The target was the integrase-like protein of Serpentinicella alkaliphila, possibly just one domain of it.

Target sequence: MSQLLEKMKMDLTLNEYSPNTQKTYLDNVSHLSKHFAKPPGLLTEDDIRDYLFHSITVRKLSSSFVNTAYSAIKFFFETTLGRDWNM

Starting nanobody, numbered sequentially along the chain: QVQLQESGGGLVQPGGSLRLSCAASGRTSSIYFASWFRQAPGKEREFVATAFWRSGNTFYADSVQGRFTVSRDNAKNTVYLQMNSLKPEDTAVYYCAIGTDTSYSSGYDYWGQGTQVTVSS

Computed backbone of the complex, before any changes:
């Protein structure tokens, strides 16, 4: 697990997320990093938008799945990386 | 109005390679993404791969990950599917499809007529 994903786990713990939610959020960010072959800190807004759009439109994944992925990514960028995120 | 023409299909032995092309003509400036789908006899059409036009980001079905590579040439308005390590189960009609900026939420606007790929000894 990368240094940023370890920091994200600490941030999730400090924000009192359940162990199951922590695993789900970390898995989502890890999956994106692997998919784009980028360290998590180098994922761009275009990468995330393309991923979510494709998930909805092409893969037709459930709204529950897509909303969870969005929440995990938003937490990572806003809390762990400390960046503004307006998607 | 965008017209799509697939080419590059054919008969190949297992383990072989083919490169499909999908040439777009017409109002191509609105292309947002292009995908490859395939349909084997008696099966539903299934997603294979997507290329996003501006970002260059790609997405693949699990069954082809690592074997197929989708790419695009924006100057030629063409999307490609490089298919390596072909298996008999890859036998299908392969369709190119595109989505435009104006159909953001509705999916694919234009489809090609398909090209046959047959993987057989």
């Amino acid at each position: 697990m990368s240094q940023l994903l370890e920091k994200m786990k600490m941030d999730l713990t400090l924000n009192e997320y359940s162990p199951n939610t922590q695993k789900t959020y970390l898995d989502n960010v890890s999956h994106l990093s692997k998919h784009f072959a980028k360290p998590p800190g180098l994922l761009t807004e275009d990468d995330i938008r393309d991923y979510l759009f494709h998930s909805i439109t092409v893969r037709k994944l459930s709204s529950s799945f897509v909303n969870t992925a969005y929440s995990a990514i938003k937490f990572f960028f806003e809390t762990t990386l400390g960046r503004d995120w307006n998607m | 109005q965008v017209q799509l023409q697939e080419s590059g299909g054919g008969l190949v032995q297992p383990g072989g390679s083919l490169r499909l092309s999908c040439a777009a003509s017409g109002r191509t400036s609105s292309i947002y993404f292009a995908s490859w789908f395939r349909q084997a006899p008696g099966k539903e059409r299934e997603f294979v791969a997507t290329a996003f036009w501006r970002s260059g980001n790609t997405f693949y079905a699990d069954s082809v990950q690592g074997r197929f590579t989708v790419s695009r040439d924006n100057a030629k308005n063409t999307v490609y599917l490089q298919m390596n390590s072909l298996k008999p189960e890859d036998t299908a009609v392969y369709y190119c499809a595109i989505g435009t900026d104006t159909s953001y939420s509705s999916g694919y606007d234009y489809w090609g007529q398909g090209t046959q790929v047959t993987v057989s000894s």

All structures were computed rather than measured, as was every judgment of whether a mutation strengthened, weakened or preserved binding.

Introduced into the binder, Asn57Tyr gave a predicted affinity that was severely compromised. In CDR2 of the starting design, Asn57 lay against the target's Phe36 and Asp50 and hydrogen-bonded to its Asp47 and Asp50. The mutant could not be placed reliably on the target. A compact amide suits such carboxylates, whereas a tyrosine probably carried its hydroxyl too far out and crowded the site with its ring. The starting design remained the baseline.

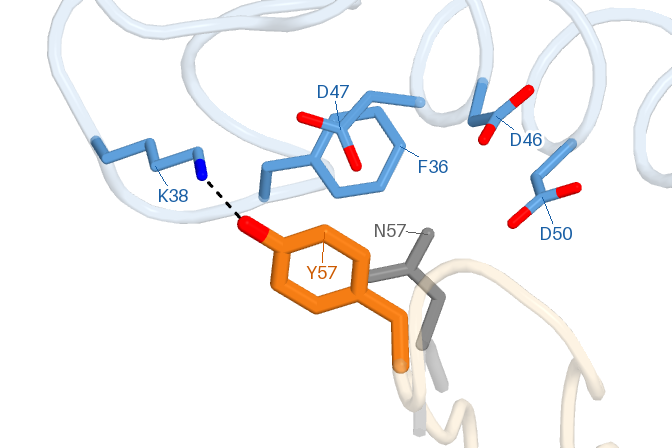
Asn57Tyr near target Phe36, Asp47 and Asp50, with the old side chain gray, the new one orange and target residues blue. These views use one predicted model apiece and draw its polar contacts as dashes; only those that persist from model to model count as bonds in the text.

What was modeled next was Tyr32Arg+Ser55Gly+Asn57Trp, and it appeared to impair binding greatly. Tyr32 in CDR1 had hydrogen-bonded to the target's Arg49 and rested on its Phe53, while Ser55 in CDR2 had joined Asn57 in bonding to target Asp50. No dependable complex emerged. Glycine removed a hydroxyl and tryptophan again put a large ring at position 57, so disruption around Asp50 was plausible, though no single mutation could be blamed.

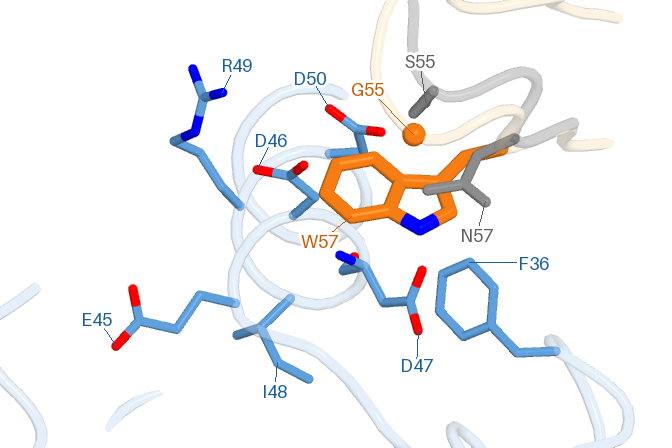
Asn57Trp and Ser55Gly laid onto the baseline pose, near target Phe36, Asp47, Arg49 and Asp50.

Bearing the Asp101Ser substitution, the binder was predicted to bind the target more strongly. Asp101 in CDR3 had made no lasting contact, and the serine only grazed the target's Phe53. Further along the loop, however, the binder's Tyr104 gained a contact with target Ile56. The benefit may have been indirect, with the loss of a charge letting CDR3 settle against a hydrophobic surface. This mutant became the baseline.

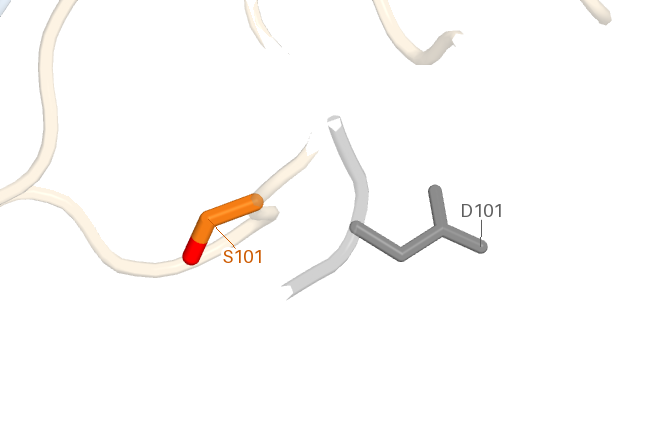
Asp101Ser, with no target residue close enough to be drawn.

When Gly99Ala+Thr102Ser+Tyr104Thr was put into the binder, computed affinity fell sharply. All three sites lie in CDR3. Position 99 made no steady contact before or after, Ser102 lost the threonine's light touch on the target's Phe53, and Thr104 kept neither of the tyrosine's contacts with target Phe53 and Ile56. The binder's Phe52 also came away from Phe53. Losing the broad tyrosine ring was the likeliest cause, although it was not tested alone.

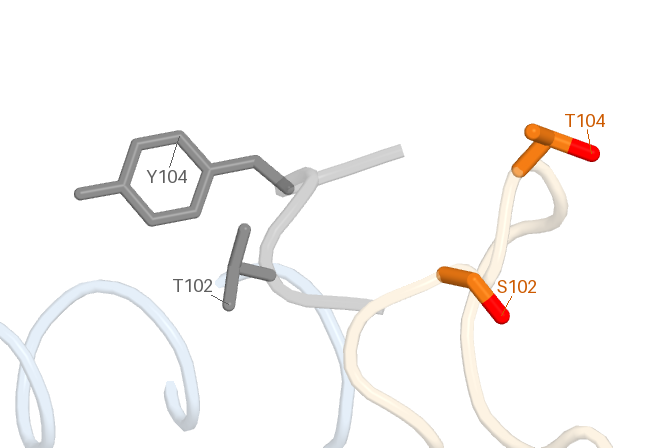
Tyr104Thr and Thr102Ser, with the old binder laid onto the new pose and no target residue close enough to be drawn.

Against the target, Tyr32Glu made for a worse binder in the prediction. In the baseline, Tyr32 leaned on the target's Phe53, but the glutamate found no steady partner. The backbone hydrogen bond from the binder's Thr58 to target His35 disappeared too. A flexible, charged side chain was presumably a poor substitute for one aromatic ring meeting another.

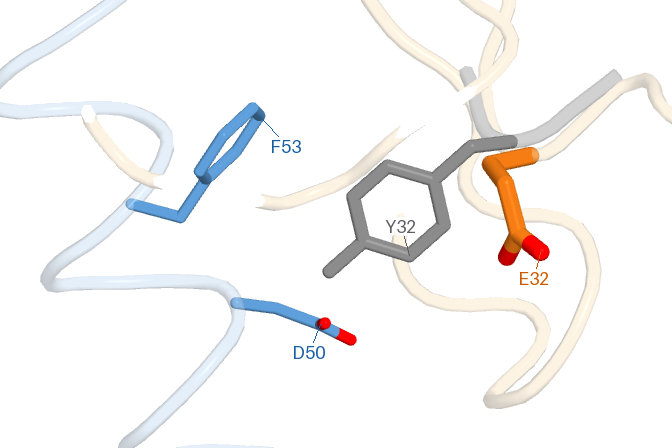
Tyr32Glu beside target Asp50 and Phe53.

Introduced into this binder, Phe33Lys+Thr58Val+Tyr104Asp was a major setback for predicted binding. Phe33 in CDR1 and Tyr104 had both touched the target's Phe53, with Tyr104 also covering its Ile56, and Thr58 in CDR2 had bonded to target His35. The mutant had no trustworthy bound arrangement. Because valine retains the backbone used for that bond, suspicion fell mainly on the two charges introduced beside a hydrophobic patch.

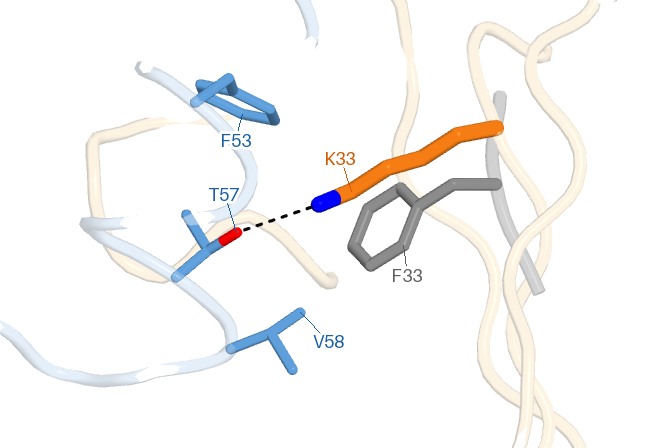
Phe33Lys with target Phe53, Thr57 and Val58.

The combination Tyr32Val+Phe59Trp+Tyr104Met gave a modeled affinity that was badly compromised. Phe59 in CDR2 had been nestled among the target's His35, Phe36, Asp50, Tyr51 and Tyr51's helical neighbor His54, and the mutant could not be positioned with confidence. Tryptophan may have been too large for that site. The other two mutations also stripped rings from around target Phe53, leaving the cause unresolved.

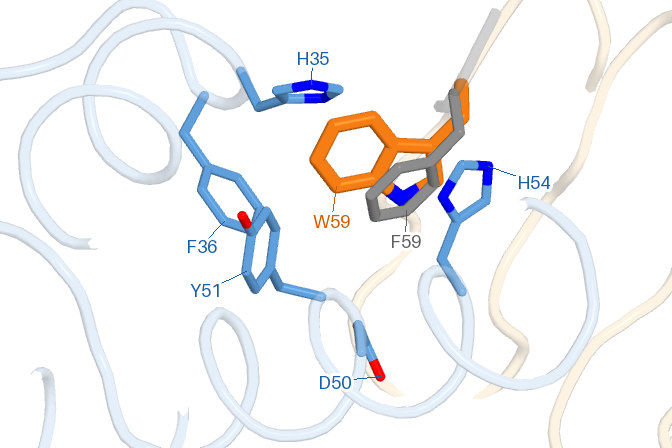
Phe59Trp among target His35, Phe36, Asp50, Tyr51 and His54.

Modeled in the following mutant was Phe33Ala+Gly99Ala+Tyr108Leu, which appeared to enhance binding. Ala33 gave up the contact with the target's Phe53, but Ala99 now met that ring. In CDR3, Leu108 sat against target Val58, which the tyrosine had only brushed. Elsewhere, the binder's Tyr32 gained a hydrogen bond to target Asp50, framework Phe37 reached Val58, and the backbone of framework Tyr60 bonded to target Arg59. The binder's Asn57 stopped pressing against Asp50 while keeping its hydrogen bonds, and the bond from Thr58 to target His35 was lost.

Trimming two bulky rings and adding a methyl group may have let the surfaces fit more closely, but the credit could not be divided. Gly99Ala had also appeared in a much poorer mutant, so its value could not be read from either combination. All three mutations were carried into the new baseline.

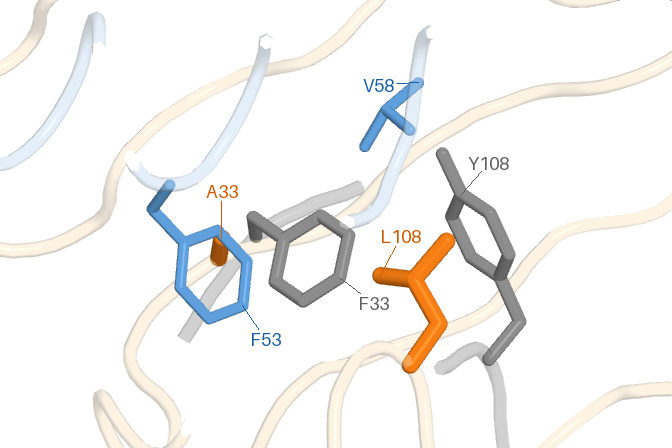
Phe33Ala and Tyr108Leu with target Phe53 and Val58.

With the Tyr32Val substitution, the binder was expected to bind less strongly. Valine still touched the target's Phe53 but could not reproduce the tyrosine's hydrogen bond to target Asp50. The backbone bond from the binder's Tyr60 to target Arg59 also went. Hydrophobic contact alone thus seemed insufficient here, where tyrosine offered both a ring and a hydroxyl.

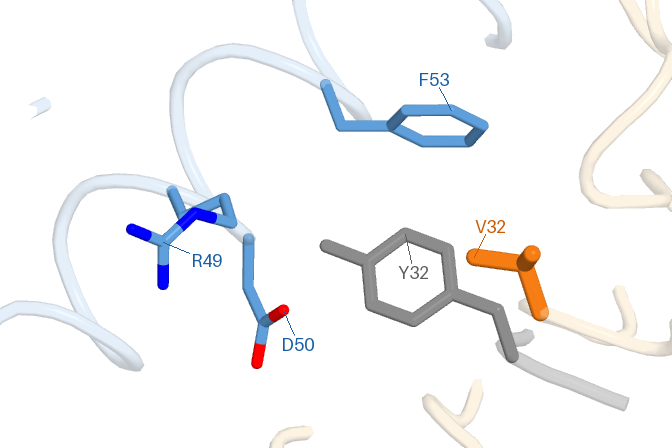
Tyr32Val near target Arg49, Asp50 and Phe53.

When Tyr32Glu was put into this newer baseline, predicted affinity fell. Glutamate kept neither the bond to the target's Asp50, whose charge would tend to repel it, nor the contact with target Phe53. CDR3 contacts shifted as well: Thr102 met Phe53 as Tyr104 left it, Leu108 moved from target Val58 to target Thr57, and the Ser106 backbone bonded to Thr57. These new contacts apparently did not make up for the lost tyrosine.

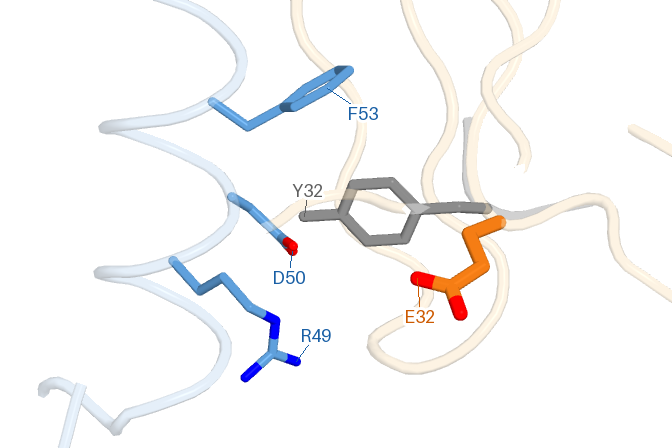
Tyr32Glu near target Arg49, Asp50 and Phe53.

On the same baseline, Asn57Tyr made for a far worse binder by computation. The asparagine had still been touching the target's Phe36 and bonding to its Asp47 and Asp50, and the tyrosine mutant again yielded no reliable complex. The repeated result suggested that the need for a small polar residue here had survived the changes in CDR1 and CDR3.

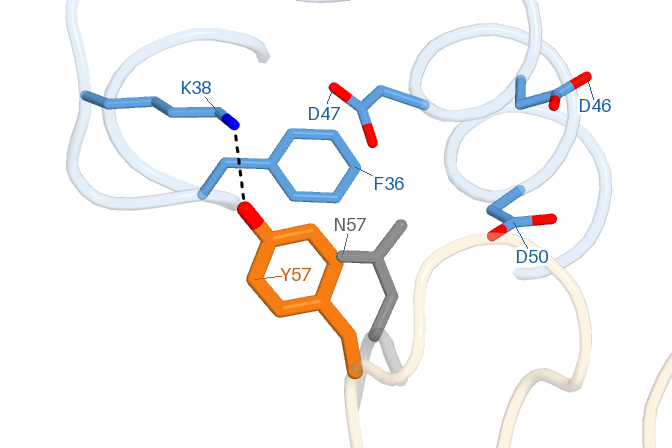
Asn57Tyr with target Phe36, Lys38, Asp46, Asp47 and Asp50.

Introduced into CDR3, Gly107Ile was a large setback for modeled binding. Glycine had only skimmed the target's Phe53 and Thr57, and isoleucine kept just a faint contact with Thr57. The neighboring Leu108 lost target Val58, and the binder's Tyr60 lost its bond to target Arg59. A branched side chain may have distorted a loop that relied on glycine's small size or backbone freedom.

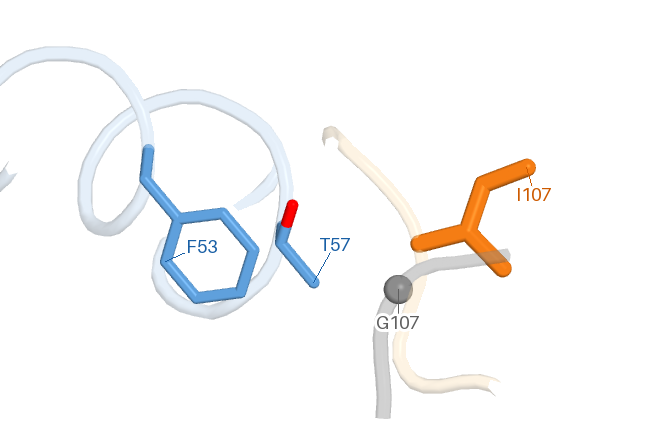
Gly107Ile beside target Phe53 and Thr57.

At the same position, Gly107Lys gave a computed affinity that was compromised, though less severely. Lysine grazed the target's Phe53 and Thr57 just as glycine had, so the contacts did not explain the decline. Both results fitted a preference for glycine, with an unbranched, flexible chain perhaps easier to accommodate than isoleucine.

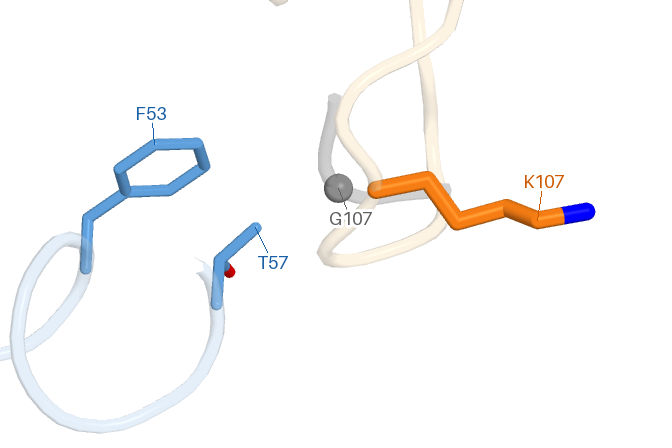
Gly107Lys beside target Phe53 and Thr57.

The next mutant modeled was Ser55Ala+Phe59Val+Ala99Gly, and it appeared to impair binding heavily. Ser55 lost the hydroxyl that had bonded to the target's Asp50, Phe59 lost the ring that lay among target His35, Phe36, Tyr51 and His54, and Ala99 lost the methyl that met target Phe53. No credible binding geometry remained. Each mutation removed a contacting group, so any or all could have contributed.

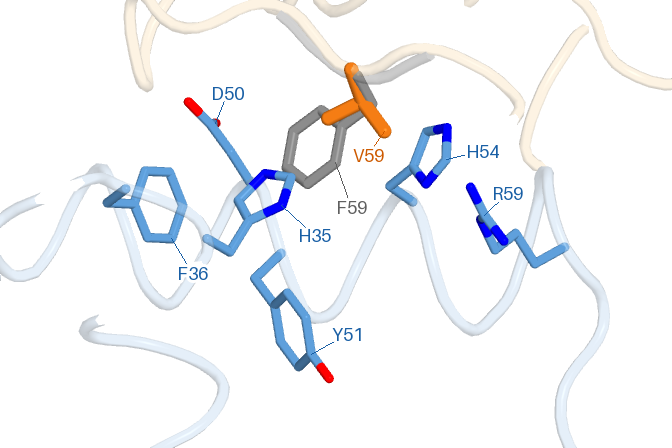
Phe59Val laid onto the baseline pose, with target His35, Phe36, Asp50, Tyr51, His54 and Arg59.

Carrying Phe52Gln, the binder was predicted to bind far less strongly. Phe52 in CDR2 had lain across the target's Asp50, Phe53 and His54, and with glutamine the placement of the binder became uncertain. As a lone mutation, this was good evidence that the position mattered. A polar amide probably could not replace the flat, nonpolar face presented to the target helix.

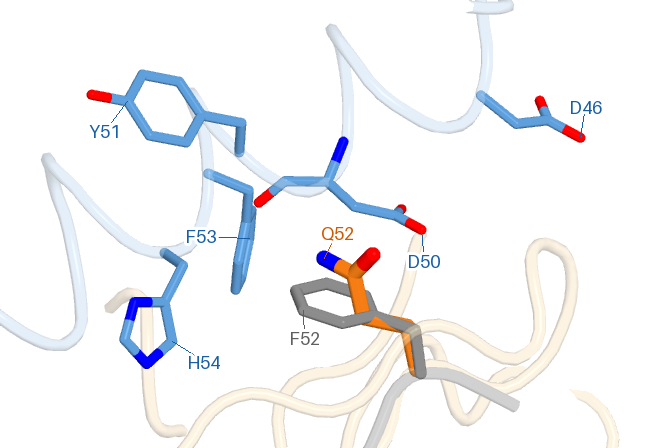
Phe52Gln laid onto the baseline pose, with target Asp50, Tyr51, Phe53 and His54.

When Phe52Leu+Phe59Ser+Gly107Asn was put into the binder, expected affinity dropped steeply. Both CDR2 phenylalanines had touched the target's Asp50 and His54, and Gly107 had lightly met its Phe53 and Thr57. The mutant settled into no convincing complex. Since it removed both rings and also replaced a sensitive glycine, it could not show whether leucine alone would serve at position 52.

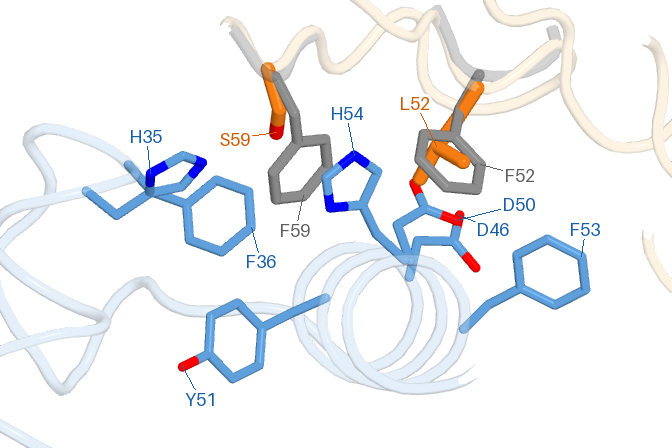
Phe59Ser and Phe52Leu laid onto the baseline pose, with target His35, Phe36, Asp50, Tyr51, Phe53 and His54.

Against the target, Ser55Ile+Thr58Pro+Phe59Ile made for a much poorer predicted binder. These CDR2 residues had supplied, respectively, a hydrogen bond to the target's Asp50, a slight touch on its His35 and the ring between its Phe36 and His54. The mutant's position on the target could not be established. Isoleucine offers neither a hydroxyl nor an aromatic face, and proline may additionally have strained the backbone.

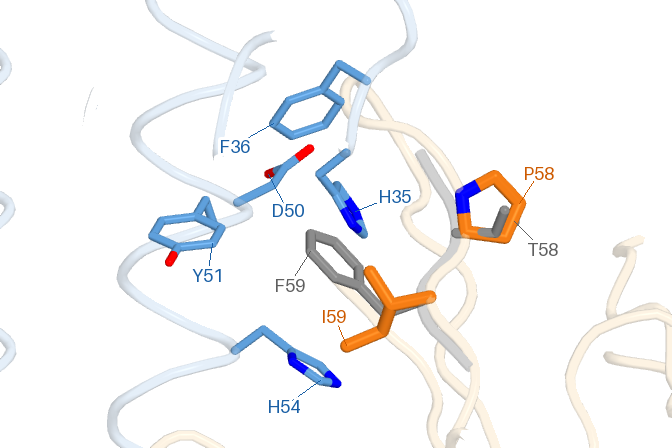
Phe59Ile and Thr58Pro laid onto the baseline pose, with target His35, Phe36, Asp50, Tyr51 and His54.

Introduced into the baseline, Phe59Leu+Ser101Ala+Thr102Ala was a severe setback for computed binding. Leu59 retained the target's His35, Phe36 and His54 but no longer reached its Asp50 or Tyr51. Ala101 lost the serine's faint contact with target Phe53, Ala102 only brushed target Arg49 where threonine had rested against it, and the binder's Tyr60 lost its bond to target Arg59. Leucine seemed to fill the phenylalanine site incompletely, though the CDR3 mutations may have shared the cost.

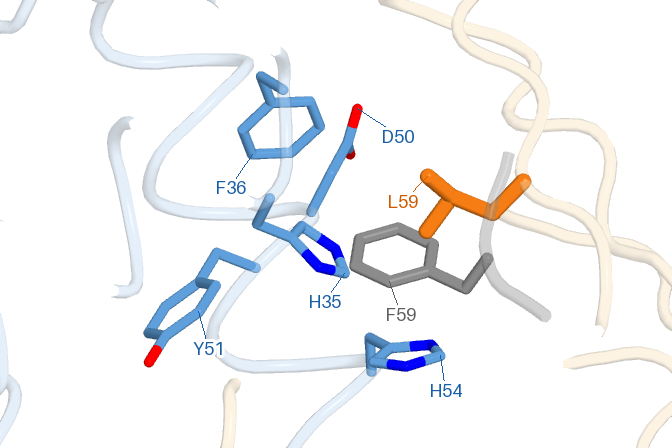
Phe59Leu among target His35, Phe36, Asp50, Tyr51 and His54.

Placed in CDR3, Ser103Ile gave a predicted affinity that was reduced. Serine and isoleucine alike made only glancing contact with the target's Phe53, so the added hydrophobic bulk gained no partner. Meanwhile, the binder's Leu108 lost target Val58, hinting that the mutation had shifted the loop. The baseline was kept.

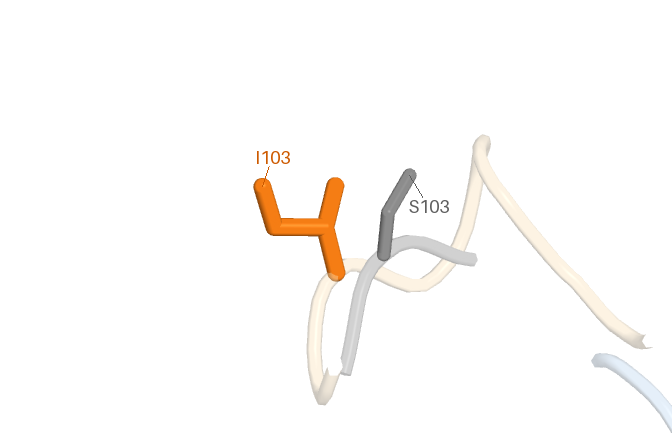
Ser103Ile, with no target residue close enough to be drawn.

The best design overall was therefore the starting nanobody with Phe33Ala+Gly99Ala+Asp101Ser+Tyr108Leu. It was predicted to bind far better than the start, with an interface modeled at moderate confidence.

Final sequence: QVQLQESGGGLVQPGGSLRLSCAASGRTSSIYAASWFRQAPGKEREFVATAFWRSGNTFYADSVQGRFTVSRDNAKNTVYLQMNSLKPEDTAVYYCAIATSTSYSSGLDYWGQGTQVTVSS

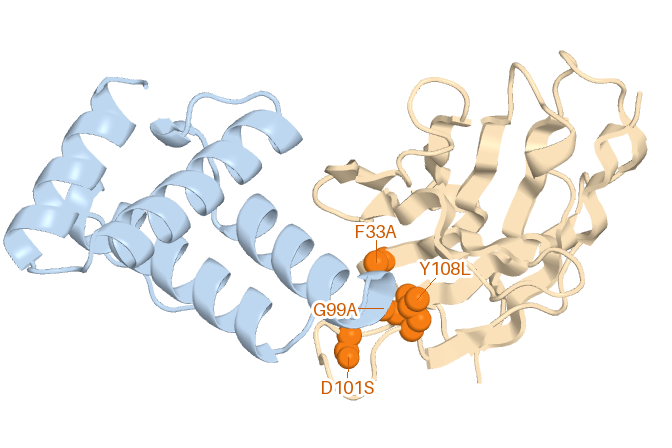
The whole final complex, with the target pale blue, the binder pale orange and side chains that differ from the start as orange spheres.

On this helical target surface, the predictions favored a CDR2 that combined aromatic rings with small polar groups. The binder's Phe52 covered target Asp50, Phe53 and His54, and its Phe59 sat among target His35, Phe36, Asp50, Tyr51 and His54. Every mutant that replaced either ring fared much worse, although Phe59 was only changed in combinations. The target's Asp47 and Asp50 were best served by hydrogen-bond donors, with binder Asn57 reaching both and Ser55 and Tyr32 bonding to Asp50.

Around the target's Phe53, Ile56 and Val58, the predictions favored well-fitted nonpolar contact from the binder's Tyr32, Ala99, Tyr104 and Leu108, together with a small Ala33 and an uncharged Ser101. The binder's Thr102 met target Arg49. Binder residues Phe37, Phe47, Thr50 and Tyr60 completed the interface along target His54, Val58 and Arg59, but were never varied. The changes to avoid, by these predictions, were a large ring at binder position 57, glutamate or valine in place of Tyr32, loss of the rings at 52, 59 and probably 104, and added bulk at Ser103 or Gly107, where even residues that scarcely met the target seemed to help hold CDR3 in place.